User: A phenylalanine set between a proline and two lysines marks this site on the microcin J25-processing protein McjB C-terminal domain-containing protein from Bacillales. The binder is an 84-residue miniprotein.

Target: MVLILQKVKTLVSLDSRKRKMLNEAFFYLAWARILKIIPFKKLAPSLGIQMEETTLENIRENRETLQNVSDVIHIMSIYTFWESQCLVKAIAGMKMLQKRRIESTLYFGTAKDEEGKMIAHAWLRSGAFYVTGVEGMEKFTVVTKFANRIIDKEIRGNNDENQ

Starting binder: MKRFFFFSADDDPESLFSYLAKPKDAKDLLQFLSFVTDRIKNAPPEDPEGKGKKAKKIYDALSLIIAAMMRNNRAWRAFLALFR

Here is the predicted structure of the unmutated complex.
């Protein structure tokens, strides 16, 4: 509780860009919860190319943004009234990175809990940075993954042949 | 769990997948997923690229399970329930 309040005070003391990112994280966490309602066939294409990974090479210019996305997702997941599962956090992080034209890889993995029951985990990576779900991910076996690459659309929805 | 060990020894993955892909079999699909991921996790270190014949079959079975979740929303819902 106290550590969370101190982190919020630190975030509020930051520039207005980070405060706007916090509001954005709230929106994408809510959106990601709604996405869990749709069938996997419809959800999967929005996550990226299945069974592919993006580069592990770091882009120095992305480092601050990656850290900020990780921080605001973590903070807002604590303040939301609904459960913010690892899957919801990973999807929200992916959407925030996509908006900033940063590619990422989303992972689904499984493992056994202390009682031997299967559990699942989701985590998000961009470059060598793990944006969400990094804690404990090493004990999970990857069952599927999605490479969310940034595709520049040329003037395709534009029928200005009449120029 | 021990049931799937015996299946692994004798069964063709595509035949087992056809049996497990039915909508009412969401629990059985997750059991099969657990078995498959156990085999991946415990694979011999001397085959790290998974190029062995048995390793390929296990990864093929994993791909079929994921495809089943694409076609079967009940199976997808059951998988979603595993997330913490």

Advisor: That is the target's F40, which meets the binder's second and third helices. All structures and binding effects here are computed predictions, with no experimental measurements behind them. Each variant carries one binder mutation and is compared with the parent, the best design so far.

User: In the binder's first helix, T37 grazes target T110, T141 and V143. How would T to V at position 37 change engagement?

Advisor: Predicted engagement is about the same, so the parent stays. Valine rests against target T141, while binder N73 and W76 lose contact with target P39. Valine closely matches threonine in size and branching, which may explain the tolerance.

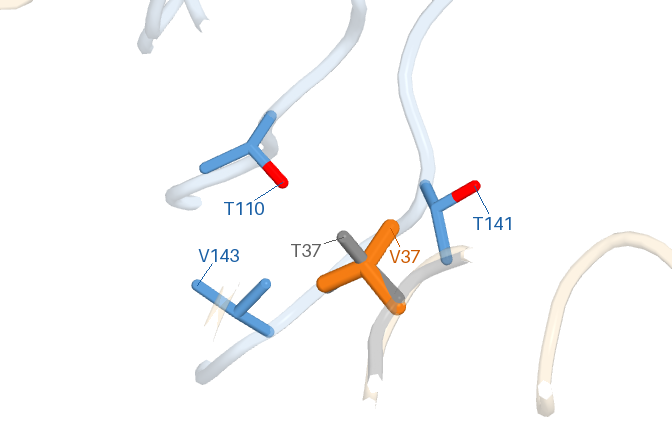
T to V at position 37, with the old side chain gray, the new one orange, and target T110, T141 and V143 blue. These views use one predicted model apiece and draw its polar contacts as dashes; the discussion ignores those that don't recur across predictions.

User: Binder I40, on the same helix, leans on target T141. What happens with I to T at position 40?

Advisor: Predicted binding gets weaker. Threonine keeps that contact and adds a hydrogen bond to target T141. Other contacts form, but binder S34, L62 and I66 lose target M118, V143 and T144, respectively. The hydrogen bond may not repay the loss of nonpolar surface.

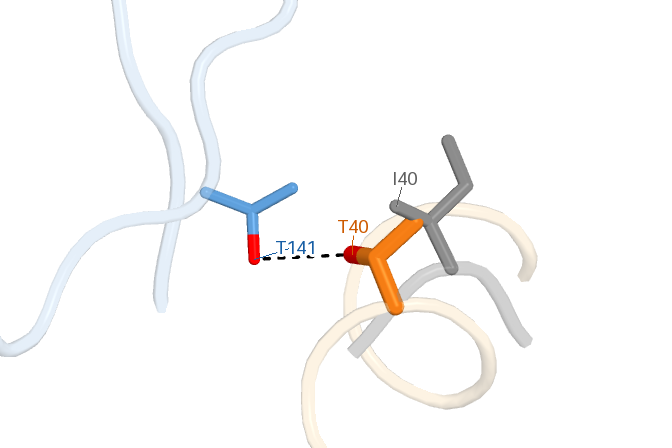
I to T at position 40, beside target T141.

User: In the binder's tail, F83 nestles among target L87, F108, A120, H121 and A122. Does the variant with F to S at position 83 bind more tightly or more loosely?

Advisor: Neither; it is predicted to bind about as well. Serine retains only target A120. However, binder L80 reaches target L87, and binder R84 forms a backbone hydrogen bond with target C86, possibly compensating for the missing ring.

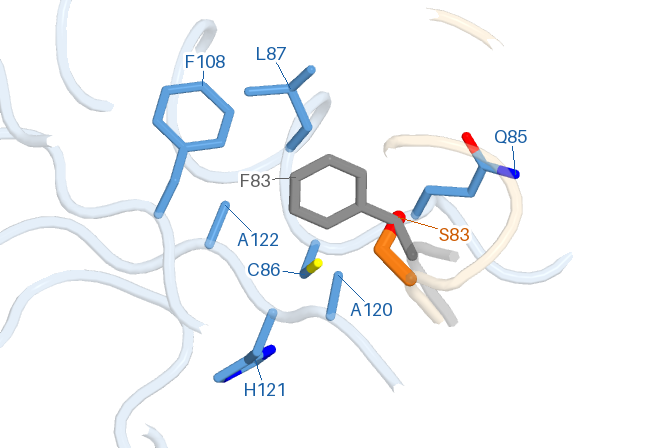
F to S at position 83, with target L87, F108 and A120 through A122.

User: Does F to V at position 83, removing that same ring, impair binding?

Advisor: No, modelled binding is left intact. Valine only brushes target Q85, C86, L87 and A120, while binder R84 gains a backbone hydrogen bond with target A120. The ring seems dispensable despite its many contacts, though neither replacement is carried forward.

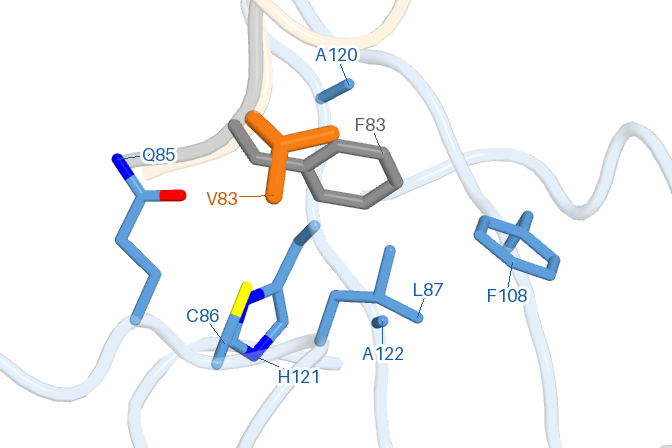
F to V at position 83, with target Q85 through L87, F108 and A120 through A122.

User: In the second helix, binder L62 lies against target V143. Is L to E at position 62 enhancing, neutral or detrimental?

Advisor: Detrimental to predicted affinity. Glutamate still touches target V143 and adds M51, and further contacts appear elsewhere. A plausible cost is drawing a charged group out of water to sit beside these nonpolar side chains.

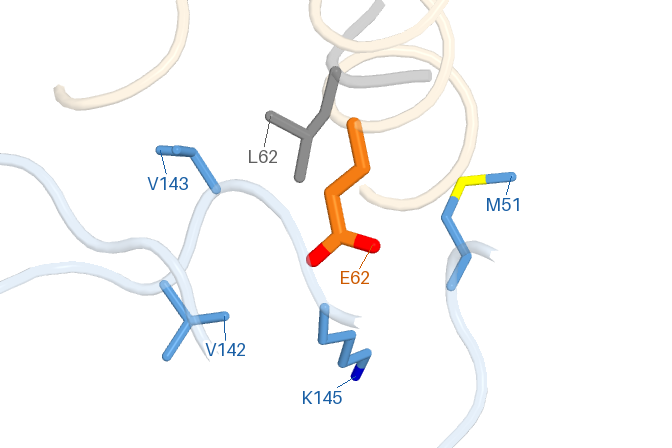
L to E at position 62 near target M51, V142, V143 and K145, with the old binder laid onto the new pose.

User: Binder L33, in the first helix, lightly touches target T110, M118 and V143. How would you describe the impact of L to H at position 33?

Advisor: Strongly negative, according to the prediction. Histidine only skims target T110 and V143. Binder S34 loses its hydrogen bond to target K112 and its contact with M118, and binder D38 loses its salt bridge to target K112. The rigid, polar ring may unsettle this stretch of helix.

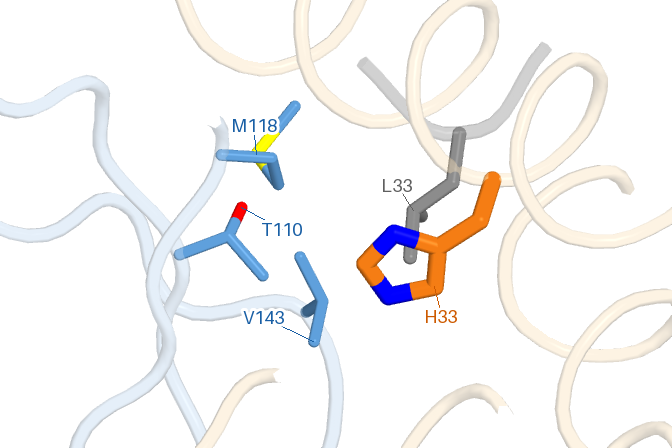
L to H at position 33, with target T110, M118 and V143.

User: The binder's terminal R84 grazes target Q85, C86, D113, I119 and A120. How would R to D at position 84 change engagement?

Advisor: Computed engagement is essentially unchanged. Aspartate keeps just a faint contact with target Q85. Tolerance of a charge reversal suggests that this side chain contributes little.

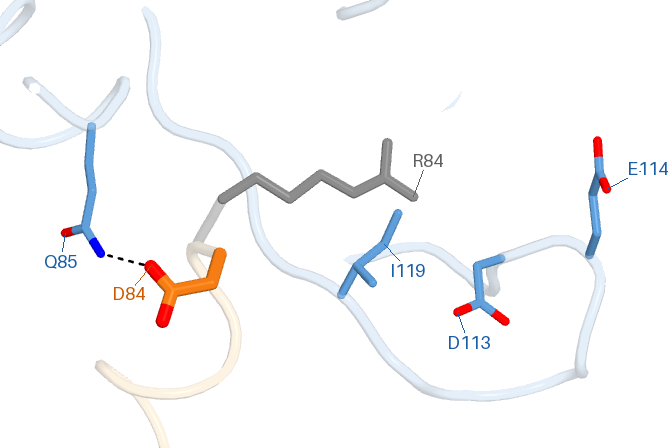
R to D at position 84, with target Q85, D113, E114 and I119.

User: In the third helix, binder L82 sits against target M118, I119 and A120, sharing a backbone hydrogen bond with A120. What happens with L to M at position 82?

Advisor: Binding is expected to weaken. Methionine preserves all those interactions, so the local contacts don't explain it. Among shifts elsewhere, binder L62, I66 and M70 lose target V143, T144 and K41, respectively. Leucine's shape may seat the binder better.

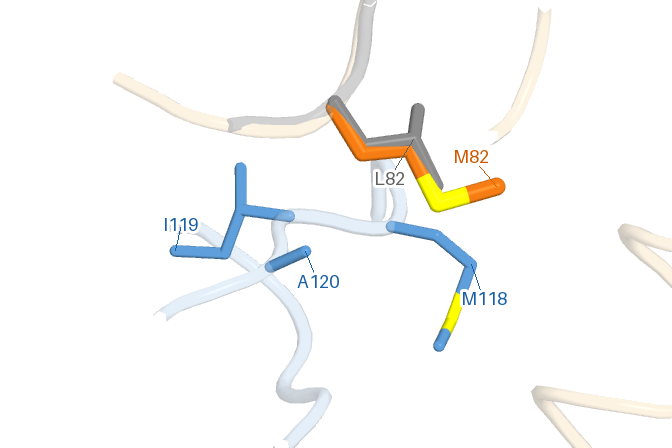
L to M at position 82, against target M118, I119 and A120.

User: Binder M69, in the second helix, rests on target F40. Is binding tighter or looser with M to Q at position 69?

Advisor: Looser, in the prediction. Glutamine finds no lasting target contact, and neighboring binder M70 loses target K41 amid other rearrangements. Although similar in length, a polar amide probably suits the aromatic ring less well than methionine's greasy, sulfur-containing chain.

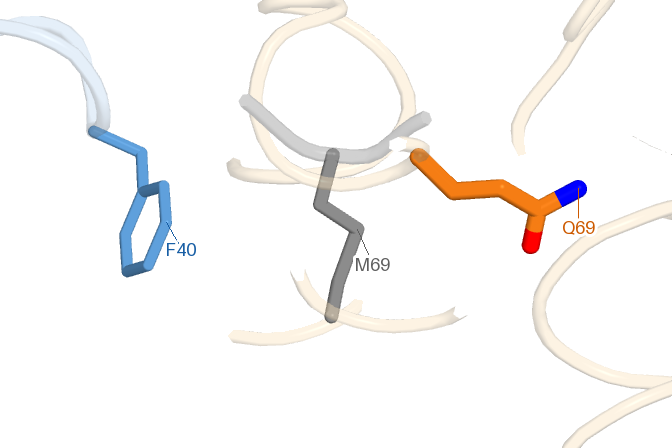
M to Q at position 69, beside target F40.

User: Binder D38 forms that salt bridge from the first helix to target K112. Does D to Q at position 38 impair binding?

Advisor: No, predicted binding holds about steady. Glutamine hardly reaches target K112, and binder S34 also loses its hydrogen bond to that lysine. These polar links may be worth little because water competes for them. Their loss alone therefore seems unlikely to explain the histidine result at position 33.

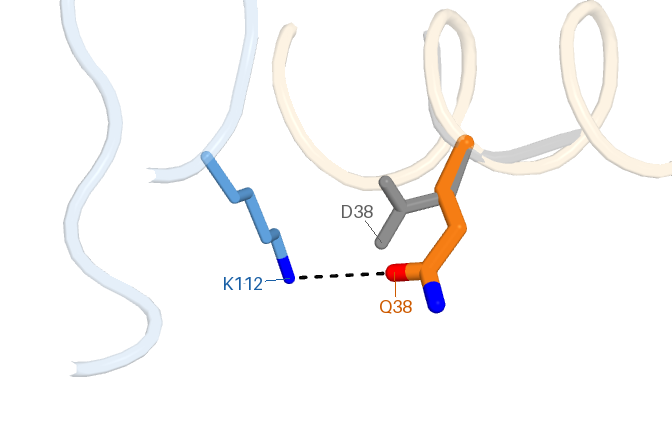
D to Q at position 38, beside target K112.

User: Binder I66, in the second helix, contacts target Q50 and T144. Classify I to T at position 66: enhancing, neutral or detrimental?

Advisor: Neutral for computed affinity. The smaller threonine makes only glancing contact with target F40, Q50 and T144, suggesting that snug packing here is not essential.

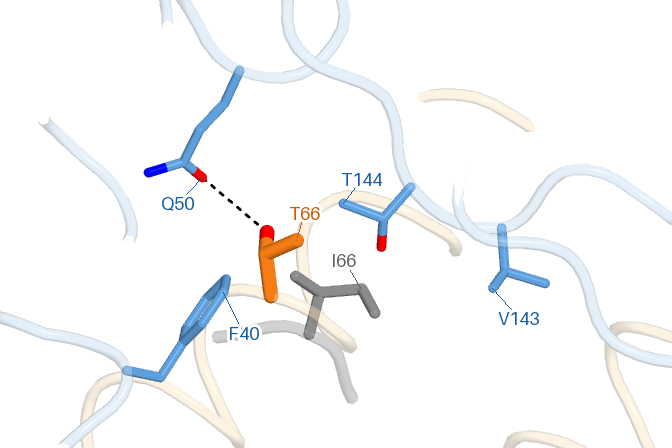
I to T at position 66, with target F40, Q50, V143 and T144.

User: Return to binder L33 and its light contacts with target T110, M118 and V143. What is the impact of L to M at position 33?

Advisor: Negative, by the prediction. Methionine settles against target M118, while the binder's second helix trades contacts, gaining target M51 and V142 but losing T144 and K41. Together with the histidine variant, this suggests that leucine helps position the helices, a role that nonpolar character alone cannot fill.

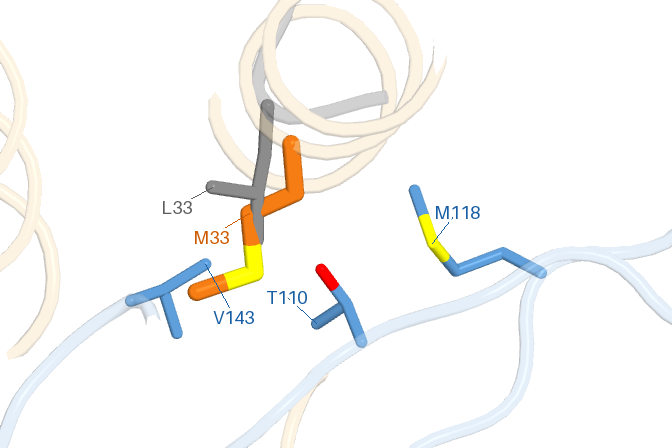
L to M at position 33, with target T110, M118 and V143.

User: One turn earlier, binder L30 just reaches target M118. How would L to T at position 30 change engagement?

Advisor: It weakens modelled engagement. Threonine makes fuller contact with target M118, so the contacts don't account for the decline. Its lower tendency to form helices is one possible cause.

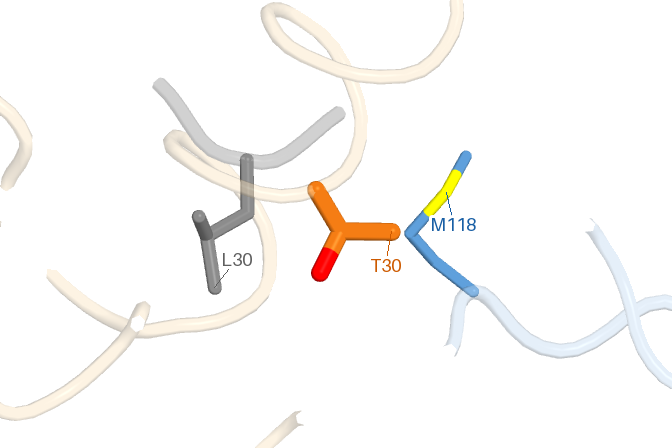
L to T at position 30, beside target M118.

User: The parent is still the starting binder, with L62 against target V143. What happens with L to S at position 62?

Advisor: Predicted binding improves, and this variant becomes the parent. Serine fits against target M51 and T144, hydrogen bonding to T144 and the backbone of V143. Binder L80 gains target K36, although contacts with target P39 and F108 are lost. A small, uncharged hydroxyl can probably approach the strand's polar groups without glutamate's bulk or charge.

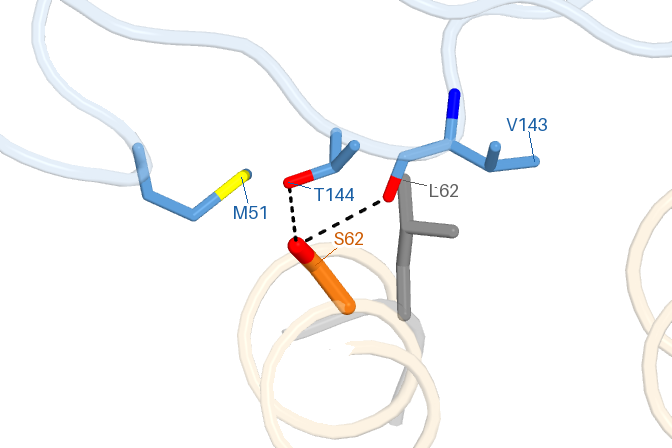
L to S at position 62 near target M51, V143 and T144, with the old binder laid onto the new pose.

User: In this parent's third helix, W76 touches target F40 and L43. Does W to F at position 76 make binding tighter or looser?

Advisor: Neither; predicted binding is similar, and tryptophan stays. Phenylalanine contacts target P39 and F40, while binder S62 loses its hydrogen bond to the backbone of target V143. A smaller aromatic ring appears adequate here.

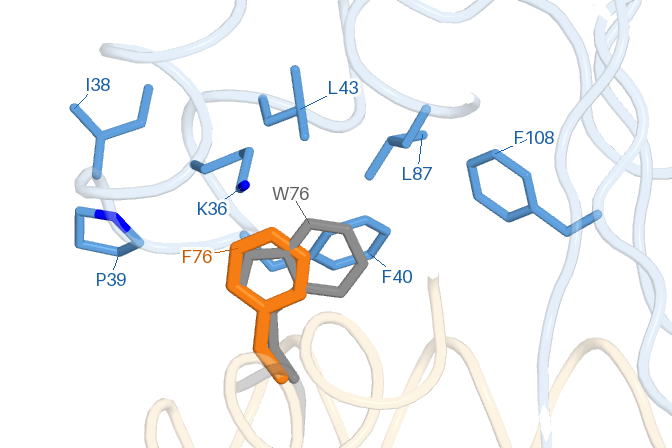
W to F at position 76, with target residues including P39, F40, L43 and F108.

User: Binder T37 now hydrogen bonds to target T110. Does T to L at position 37 impair binding?

Advisor: Yes, predicted binding is severely impaired. Leucine touches target T110, A111, M118 and T141 but cannot make that hydrogen bond. Binder S34 and S62 lose packing against target M118 and T144, respectively. Since valine is tolerated, albeit in the earlier parent, excess bulk may matter more than the missing hydroxyl.

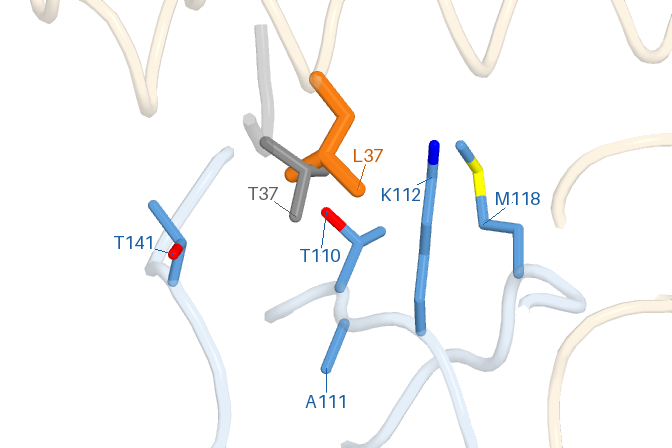
T to L at position 37, with target T110, A111, K112, M118 and T141.

User: Binder L82 still lies along target M118, I119 and A120. Is L to T at position 82 enhancing, neutral or detrimental?

Advisor: Highly detrimental to computed affinity. Threonine keeps target M118, I119 and the backbone hydrogen bond, but no longer packs against A120. It is probably too short and polar for this patch. With methionine also disfavored, both shape and nonpolar character seem to count.

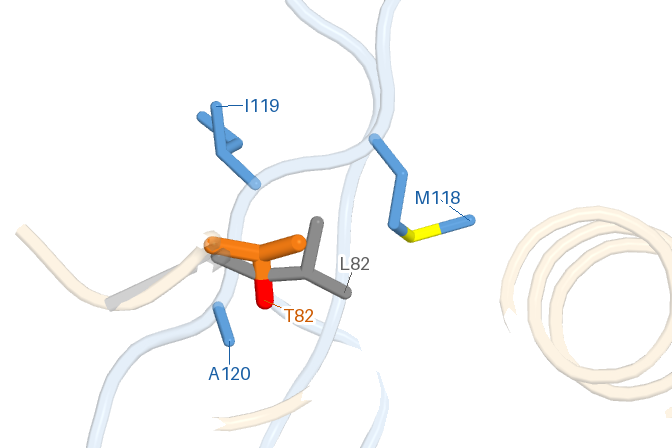
L to T at position 82, against target M118, I119 and A120.

User: Binder L80, in the third helix, leans on target K36. How would you describe the impact of L to F at position 80?

Advisor: Positive, according to the prediction, so the mutation is kept. Phenylalanine retains target K36 and adds L35, Q85 and L87, probably filling space that leucine leaves open. Binder Y59 and S62 also gain hydrogen bonds to target Q50, although S62 loses its bond to the backbone of target V143.

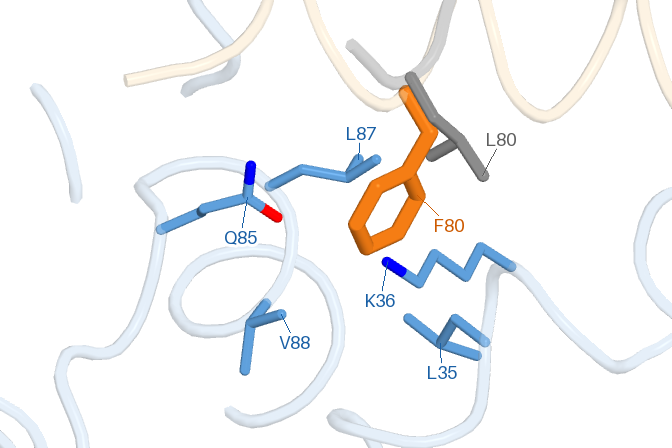
L to F at position 80, with target L35, K36, Q85, L87 and V88.

User: Which design is best overall?

Advisor: The one combining L to S at position 62 with L to F at position 80. It is predicted to bind better than the starting binder, and its interface is modelled with confidence.

Final binder: MKRFFFFSADDDPESLFSYLAKPKDAKDLLQFLSFVTDRIKNAPPEDPEGKGKKAKKIYDASSLIIAAMMRNNRAWRAFFALFR

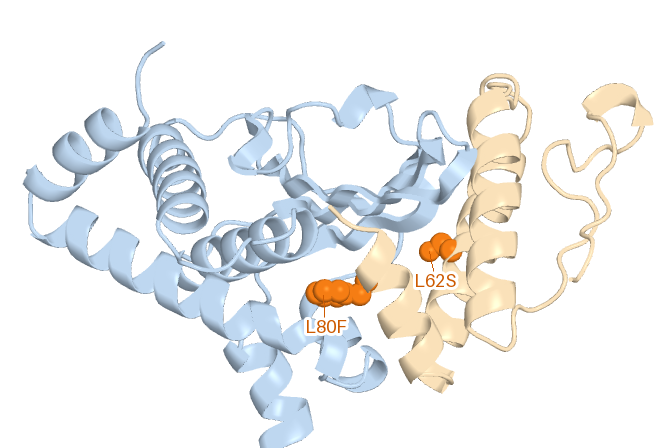
The whole final complex, with the target pale blue, the binder pale orange and the side chains that differ from the start as orange spheres.

User: What does this target want from a binder?

Advisor: The predictions favor well-fitted nonpolar side chains: binder leucine at 82 against target M118 through A120, methionine at 69 on target F40, isoleucine at 40 on target T141, and phenylalanine at 80 reaching target L35 and L87. At binder position 62 they favor a small, neutral hydrogen-bonding group near target Q50 and T144. In the binder's first helix, they favor leucines at 30 and 33 and a compact residue at 37, while either tested aromatic serves at 76 in the third.

Binder positions 38, 66, 83 and 84 tolerate the replacements tried singly in the starting design. The predictions argue against extra bulk at 37, glutamate at 62, swapping leucine for methionine at 33 or 82, and the polar replacements tried at 30, 33, 40, 69 and 82. Throughout, they favor a side chain's fit and chemistry over the sheer number of target residues it touches.